Student: The target is the PABS domain of polyamine aminopropyltransferase 2 from Pseudomonas aeruginosa.

Target sequence: DGAITAIEDSDPFDQYVYRLRRVLYQGRTRWQNVLIADTYNYDRVLMLDGAIQSAESDESLYHELLVQPAMLAHDEPRDVLIIGGGEGATLREVLSHASVRRAVMVDLDRELVELCREHLFQWHQGAFDDPRCELLAEDGRAYLERDPSLYDVVIIDVVDMLDNGPAQALYTRQFYELLHSRLRPGGVVAVQGLEFSHSDDKPHAALARTLRSVFSQVHSYRATVPSFLSSWGFLLASD

Starting minibinder sequence: MTERRARHLMGIAYTFMYFAEPPPDLREIILRKIIKEINEFAEENPEFKGLVDYWVRKIEDFLAQ

Computed backbone of the complex, before any changes:
């Protein structure tokens, strides 16, 4: 009948089905399954491993909330590190600050970044080509281990790990201790804080506890992100 | 600072006043930084002073609650 659908299976008891206007890309990178498609209710969406990661209709709300509090809380951010953020919208938000001299974006999945560059212009708006930007295709923890550069703001914008069991490296105290060692005085960290709803706040709370074990100040905030069908959490950490 | 960025900051202020649920101390820090930056924009671009003054008053009234 020509009906094309995508299924989000983010809950063990419920599924969400989206009718698609068209599929722009469907495939697998080395790391994950990728669907980029135009929907009727959310315009273009990026889905990774069967879960919506971003929708054109509300990505600006999510990315502003992730990025701008940390950038605005800092007196004058010059050097910024982004771990993840393959859509380029986190980079876009960072580069909106004229003080920024260097924005390093480290994303493990080079193929995903290239797909986003090709199909998600409304997200990145050319940010990948800004001369202040340095793109690295690397594991975020490995990057921090090998490069002693210091940063004013660090943004952790990584996807959820649905099927890897206990905490991954990017959700551990050891990771945040390493990250803390790469911050200049007055440095600020923003973290994508997982679902923070009435029905499920345990992962957010666990992440906040981990951050509090490393940083002297941790702020938790949230907002409803319509395409995520939930309230989504954010964490801002500093000393 | 460009007009586009100043309006972007005004939008962020709106979100932090009415849409997101930040702790009050974080909210105040962000909103006061926005006031500072949009006032600086108005100093460089006097034709926008009315718009900026409107938003500064709106934010200050919100913080006074």
């Amino acid at each position: 009948d020509g009906a094309i659908t995508a299924i989000e299976d983010s809950d063990p008891f419920d599924q969400y089905v989206y009718r698609l206007r068209r599929v722009l890309y469907q495939g697998r990178t080395r790391w994950q399954n990728v669907l980029i498609a135009d929907t009727y209710n959310y315009d273009r969406v990026l889905m990774l491993d069967g879960a919506i990661q971003s929708a054109e209709s509300d990505e600006s709300l999510y990315h502003e909330l992730l990025v701008q509090p940390a950038m605005l809380a800092h007196d004058e951010p010059r050097d910024v590190l982004i771990i993840g953020g393959g859509e380029g919208a986190t980079l876009r938000e960072v580069l909106s600050h004229a003080s920024v001299r260097r924005a390093v974006m480290v994303d493990l999945d080079r193929e995903l970044v290239e797909l986003c560059r090709e199909h998600l212009f409304q997200w990145h708006q050319g940010a990948f080509d800004d001369p202040r930007c340095e793109l690295l295709a690397e594991d975020g923890r490995a990057y921090l281990e090998r490069d002693p550069s210091l940063y004013d703001v660090v943004i952790i914008d990584v996807v959820d790990m649905l099927d890897n069991g206990p905490a991954q490296a990017l959700y551990t105290r050891q990771f945040y201790e390493l990250l803390h060692s790469r911050l200049r005085p007055g440095g600020v960290v923003a973290v994508q804080g997982l679902e923070f709803s009435h029905s499920d706040d345990k992962p957010h709370a666990a992440l906040a506890r981990t951050l509090r074990s490393v940083f002297s100040q941790v702020h938790s905030y949230r907002a409803t992100v319509p395409s995520f069908l939930s309230s989504w959490g954010f964490l801002l950490a500093s000393d | 600072m460009t007009e586009r960025r100043a309006r972007h900051l005004m939008g962020i202020a709106y979100t932090f006043m009415y849409f997101a649920e930040p702790p009050p101390d974080l909210r105040e820090i962000i909103l006061r930084k926005i006031i500072k930056e949009i006032n600086e924009f108005a100093e460089e671009n006097p034709e926008f002073k009315g718009l900026v003054d409107y938003w500064v008053r709106k934010i200050e009234d919100f913080l006074a609650q």

Tutor: All structures and outcomes here are computed predictions, plausible but unconfirmed by measurement.

Student: The first trial is R5->N + K33->W. Binder R5 hydrogen-bonds to target Q68, S96 and H97, and binder K33 to the backbone of target L72 and H74. What happens?

Tutor: There is a large predicted loss, so the starting design remains the incumbent. The binder cannot be placed reliably, leaving no contacts to interpret and no way to divide the blame.

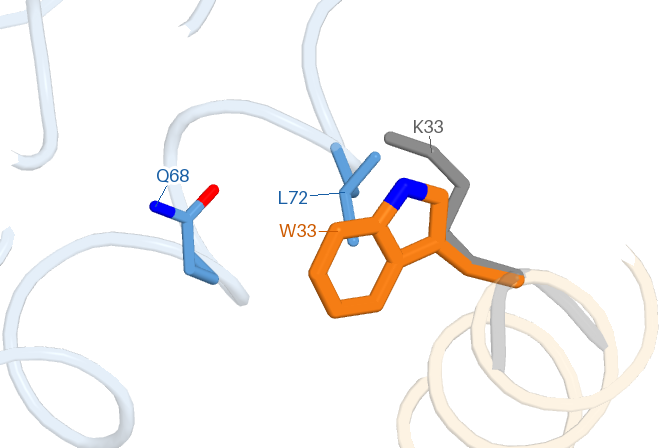
K33->W near target Q68 and L72, with the old binder overlaid on the new pose (old side chain gray, new orange, target residues blue). Dashes in these pictures mark polar contacts in a single prediction; the text follows the consensus of the predictions, so the two can differ.

Student: What about R5->S + I30->P? Binder R5 has those same bonds, and I30, in the second helix, rests against target P69, L72 and A73.

Tutor: The score is about level, and the incumbent stays. S5 makes no lasting contact and P30 keeps only target L72. Binder I12 and T15 gain contacts with target E64, which may offset the losses.

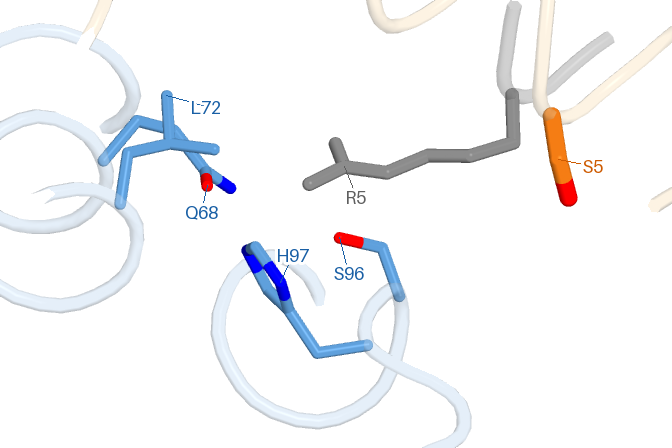
R5->S with target Q68, L72, S96 and H97.

Student: And R5->T + A20->Y? Besides removing the arginine's bonds, this replaces a binder loop alanine that grazes target L65, R222 and A223.

Tutor: It is far inferior by the score, with no dependable bound arrangement. Since serine at position 5 is tolerated, crowding by the bulky tyrosine is a plausible cause, though it is not tested alone.

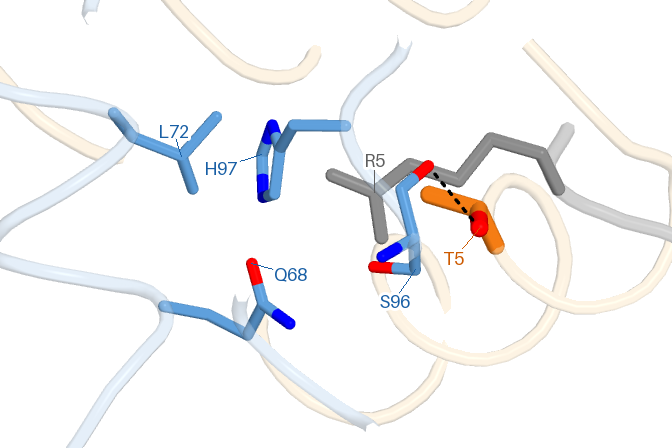
R5->T with target Q68, L72, S96 and H97.

Student: In R4->K + F16->L, binder R4 has no stable partner, while F16 lies against target L65 and P69. How does that fare?

Tutor: A slight predicted gain makes it the incumbent. K4 only brushes target Q125, as L16 does target L65, but binder A20 and P22 now pack against target L65 and Y221, respectively. Perhaps the smaller leucine lets the loop settle, although either substitution could be responsible.

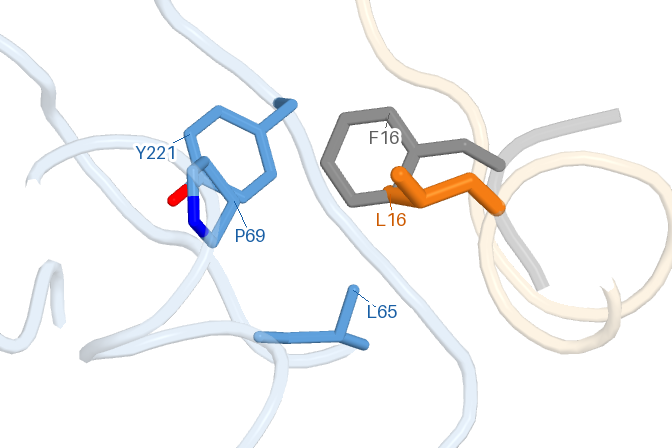
F16->L with target L65, P69 and Y221.

Student: Next is L9->F + E37->L. Binder L9 packs against target L72, which binder E37 only just reaches.

Tutor: This pair is expected to reduce affinity greatly. No trustworthy placement emerges, so contacts cannot explain the result, and the incumbent stands.

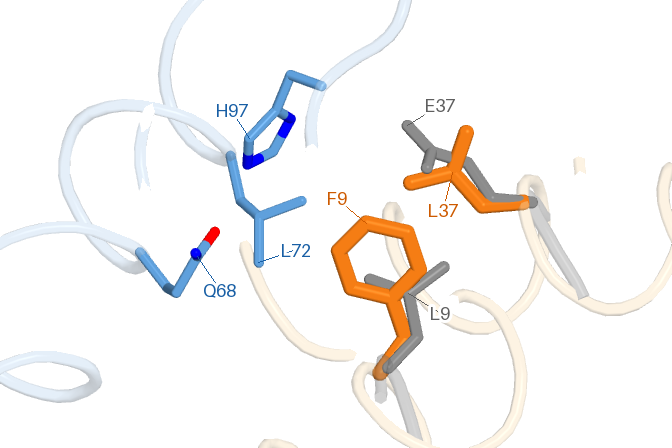
L9->F + E37->L with target Q68, L72 and H97.

Student: What does P22->M do alone? That binder loop proline sits against target Y221.

Tutor: It is far superior by the score and becomes the incumbent. M22 keeps target Y221 and also reaches target P69. The long, flexible, nonpolar side chain probably fills the space between them better, and removing proline may also relax the loop.

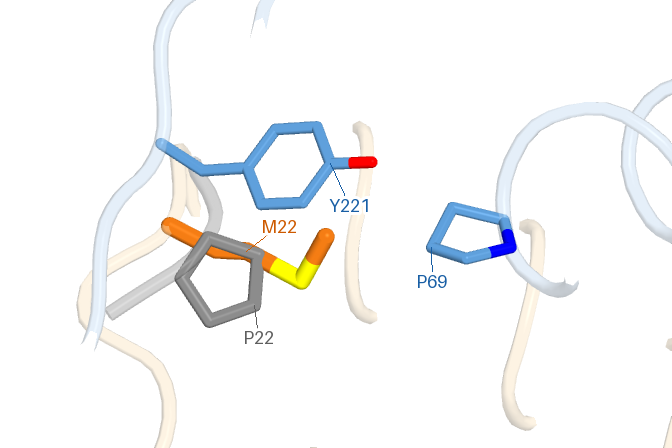
P22->M with target P69 and Y221.

Student: How about R5->D + A6->F? Binder R5 now bonds to target S96 and H97, while its helix neighbor A6 has no persistent contact.

Tutor: Predicted affinity is essentially unchanged, and neither is kept. D5 skims target S96, and F6 finds no partner. Binder T15 gains a bond to target E64 and binder F19 packs against target L61, possibly compensating for the arginine.

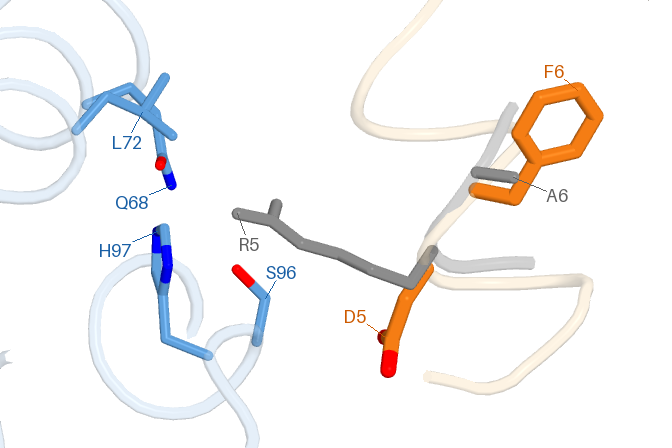
R5->D + A6->F with target Q68, L72, S96 and H97.

Student: And R5->D + H8->N? Alongside the same arginine, this replaces binder H8, which hydrogen-bonds to target E93.

Tutor: It roughly ties with the incumbent, which stays. N8 bonds to target S96 instead, and the contacts of binder T15 and F19 appear again, while binder I12 leaves target E64. The exchanges seem to balance.

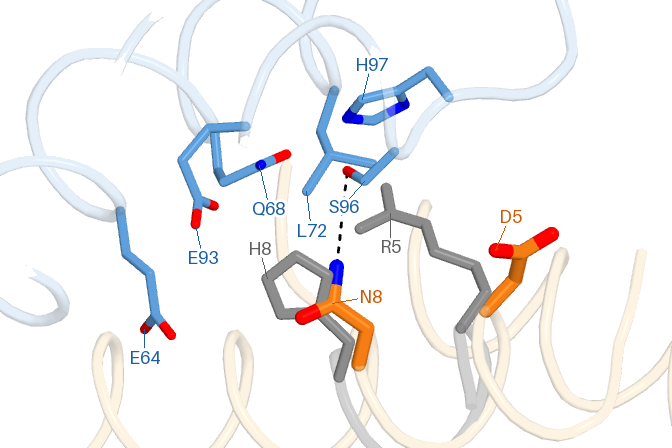
R5->D + H8->N with target E64, Q68, L72, E93, S96 and H97.

Student: Then comes R5->D + I12->V. Binder R5 still holds target S96 and H97, and I12, in the first helix, lies against target E64 and Q68.

Tutor: This is expected to enhance affinity slightly, and both substitutions enter the incumbent. D5 rests on target S96, V12 keeps the isoleucine's partners, and binder H8 and T15 gain contacts with target E64. Since the other D5 pairs are neutral, the smaller valine may help the helix seat, but its effect is not isolated.

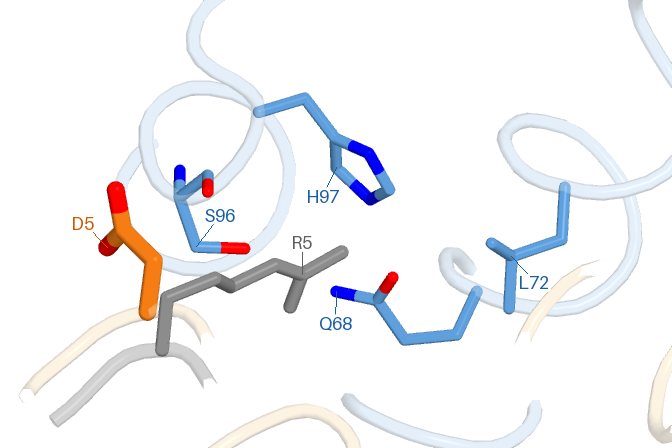
R5->D with target Q68, L72, S96 and H97.

Student: What of E21->Q + K33->Q? Binder E21 forms a salt bridge and a backbone-to-backbone hydrogen bond with target R222. Binder K33 bonds to the backbone of target L72, H74 and D75.

Tutor: The score hardly moves, so the incumbent holds. Q21 keeps the backbone bond and trades the salt bridge for a hydrogen bond, while Q33 merely packs against target L72. Neither charge appears essential.

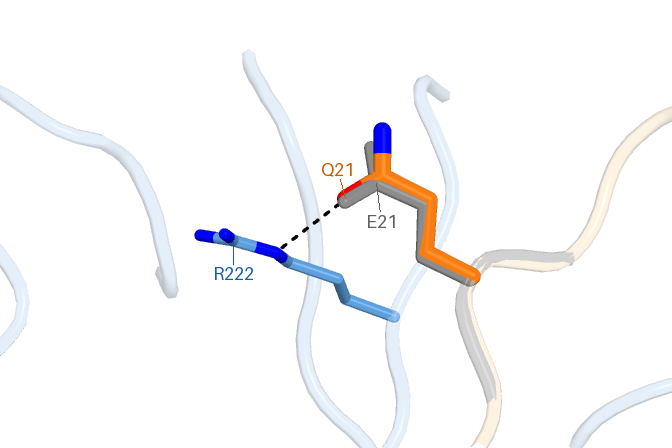
E21->Q with target R222.

Student: Does F19->L matter? Binder F19 ends the first helix and touches target L61.

Tutor: No appreciable change is predicted, and F19 stays. Leucine reaches the same target residue, suggesting that this nonpolar contact does not require an aromatic ring.

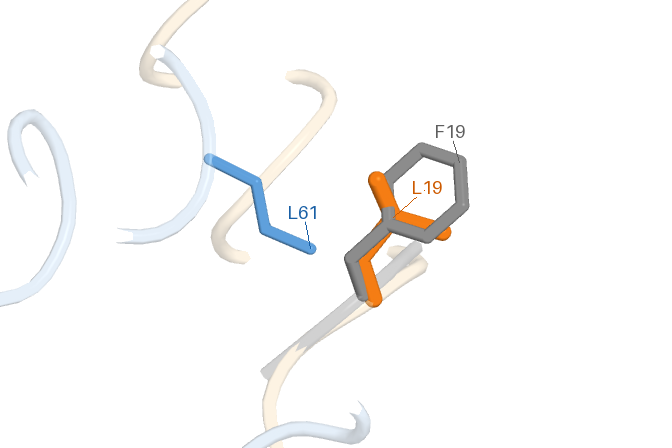
F19->L with target L61.

Student: And I30->L, where the binder's isoleucine meets target P69 and L72?

Tutor: It is level by the score and is not adopted. L30 adds target A73, but binder L9 loses target L72 and binder M22 loses target P69. The different branching seems simply to redistribute the packing.

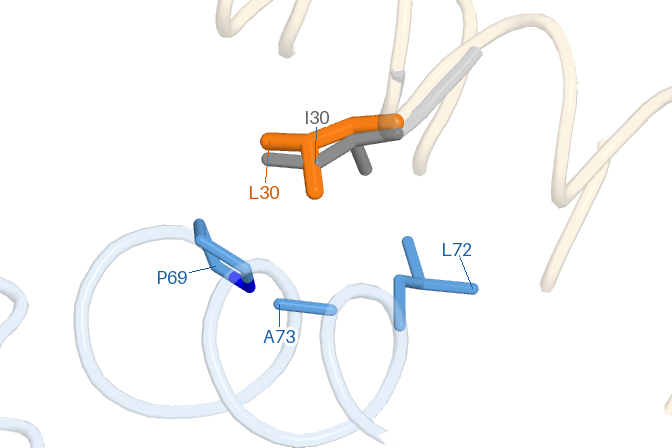
I30->L with target P69, L72 and A73.

Student: Next is L9->F + E21->S. Binder L9 leans on target L72, and E21 has its salt bridge and backbone bond with target R222.

Tutor: Expected affinity is much the same, leaving the incumbent in place. F9 shifts to target H97, and S21 keeps only the backbone bond, which may be what counts there. Phenylalanine is tolerated here, so the earlier loss with it may reflect E37->L, that pairing, or the different background.

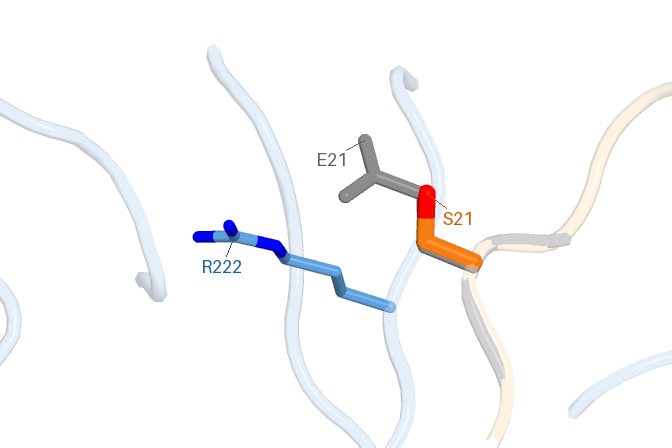
E21->S with target R222.

Student: What about H8->T + M22->V? Binder H8 touches target E64 and bonds to E93, while binder M22 spans target P69 and Y221.

Tutor: The result is a slight predicted loss. T8 retains only target E64, V22 retains only target Y221, and binder V12 and T15 lose their hold on target E64. Shorter reach is a likely cause, perhaps softened by new contacts such as binder K4 bonding to target Q125.

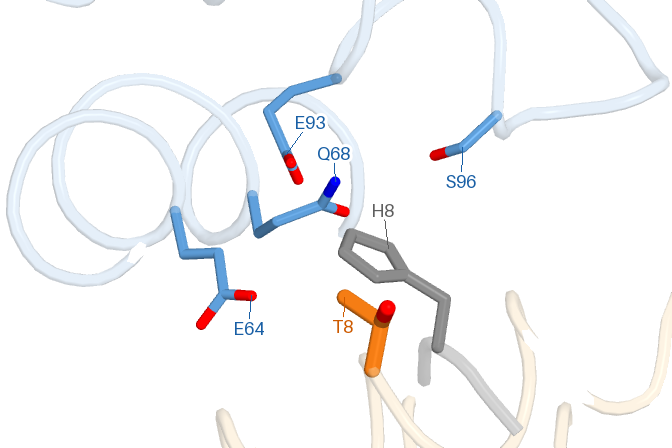
H8->T with target E64, Q68, E93 and S96.

Student: How does V12->T fare? The binder's valine sits against target E64 and Q68.

Tutor: It about matches the incumbent, which is retained. T12 keeps target Q68 but not E64. Threonine has nearly the shape of valine, which probably explains why its hydroxyl is tolerated.

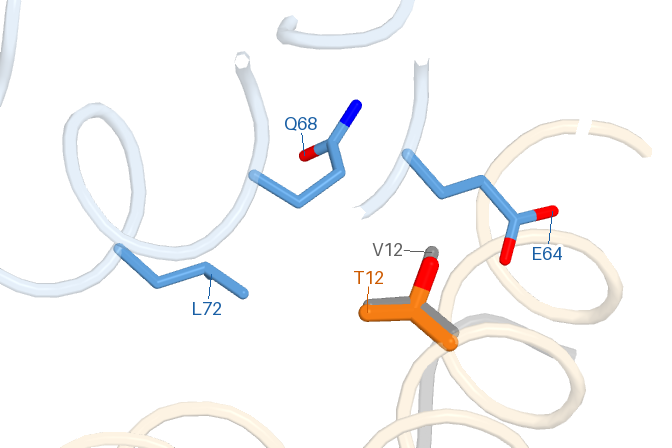
V12->T with target E64, Q68 and L72.

Student: And H8->Y + V12->T? Both original binder residues touch target E64, with H8 also bonding to target E93 and V12 meeting target Q68.

Tutor: That is inferior by the score. Y8 still bonds to target E93 and presses against S96, while T12 bonds to target E64. However, binder D5 loses target S96, and binder L26 loses target L236. As threonine alone is neutral, the tyrosine or the combination is implicated, perhaps because the larger ring displaces the helix.

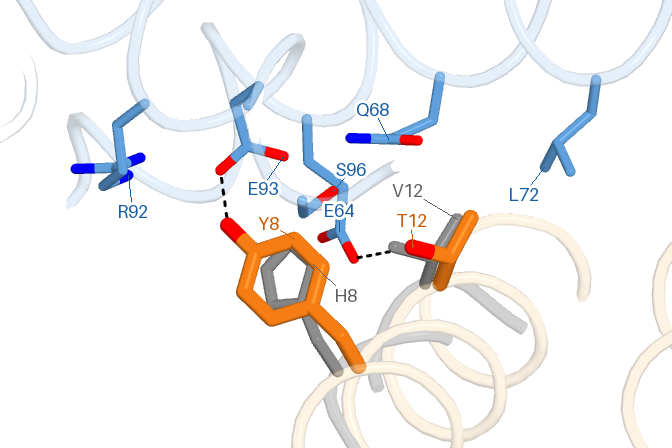
H8->Y + V12->T with target E64, Q68, L72, R92, E93 and S96.

Student: What does L26->M do? Binder L26, in the second helix, lies on the target's strand residues H219 and L236.

Tutor: The prediction is neutral, and L26 stays. M26 keeps both partners and adds target Y221, but binder M22 loses target P69. The methionines may compete for neighboring space.

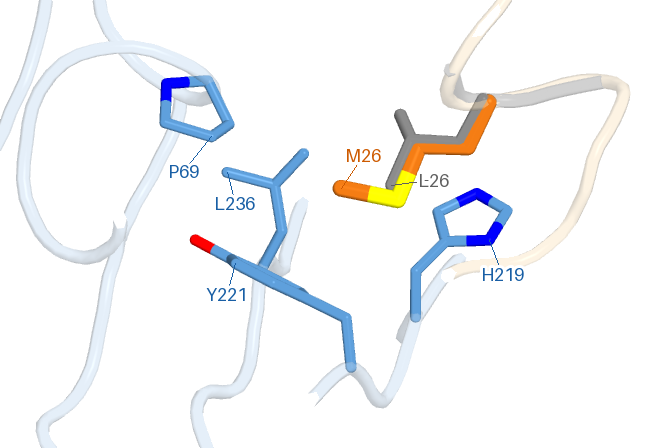
L26->M with target P69, H219, Y221 and L236.

Student: And V12->N + T15->S? Binder V12 contacts target E64 and Q68, while binder T15 bonds to target E64 and packs against L65.

Tutor: The pair is expected to reduce affinity. N12 keeps only target Q68, and S15 preserves the hydrogen bond but loses target L65. Removing methyl groups probably loosens the packing, though the two effects cannot be separated.

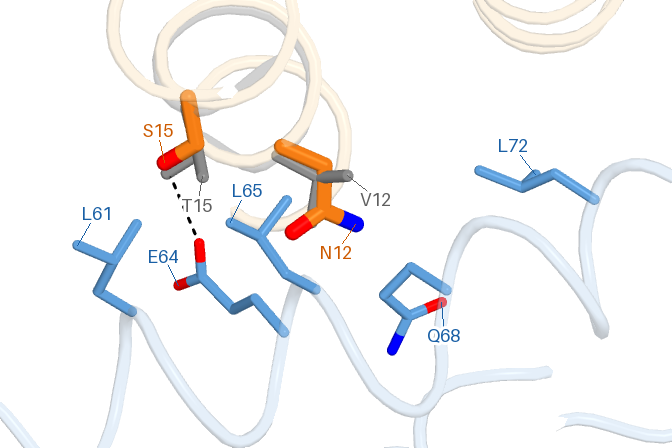
V12->N + T15->S with target L61, E64, L65, Q68 and L72.

Student: Which design is best overall?

Tutor: The incumbent carrying R4->K + R5->D + I12->V + F16->L + P22->M. It is far superior to the start by the score, and its interface is predicted with confidence.

Final sequence: MTEKDARHLMGVAYTLMYFAEMPPDLREIILRKIIKEINEFAEENPEFKGLVDYWVRKIEDFLAQ

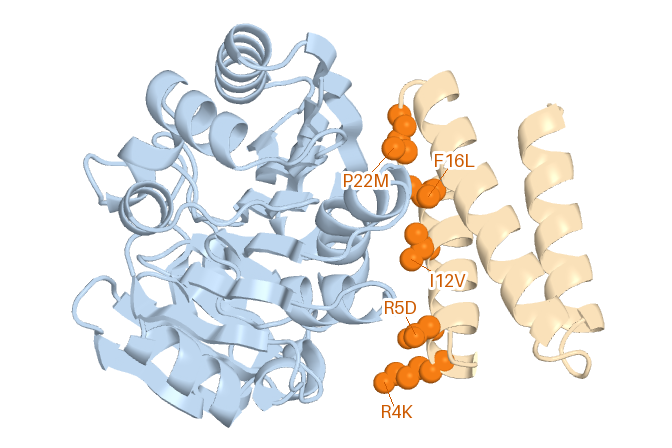
The whole final complex, target pale blue and binder pale orange, with side chains that differ from the start as orange spheres.

Student: So what does this target want from a binder?

Tutor: Most clearly, the predictions favor a long nonpolar side chain at binder position 22, where methionine bridges target P69 and Y221. Beside it, binder position 21 bonds through its backbone to target R222 and accepts glutamate, glutamine or serine.

Along the first helix, they favor compact, branched residues: valine or threonine at 12 against target Q68, and threonine at 15 against target E64 and L65. Histidine at 8 suits target E93, and phenylalanine or leucine at 19 covers target L61. Nonpolar binder residues at 9, 30 and 34 surround target L72, while leucine or methionine at 26 meets target H219 and L236. Positive charge at binder positions 5 and 33 appears dispensable.

The predictions disfavor tyrosine at binder position 8 or 20, tryptophan at 33, leucine at 37, shortening 8 and 22 together, and asparagine at 12 with serine at 15. Each of those cautions comes from paired substitutions, so blame on any single residue remains an inference.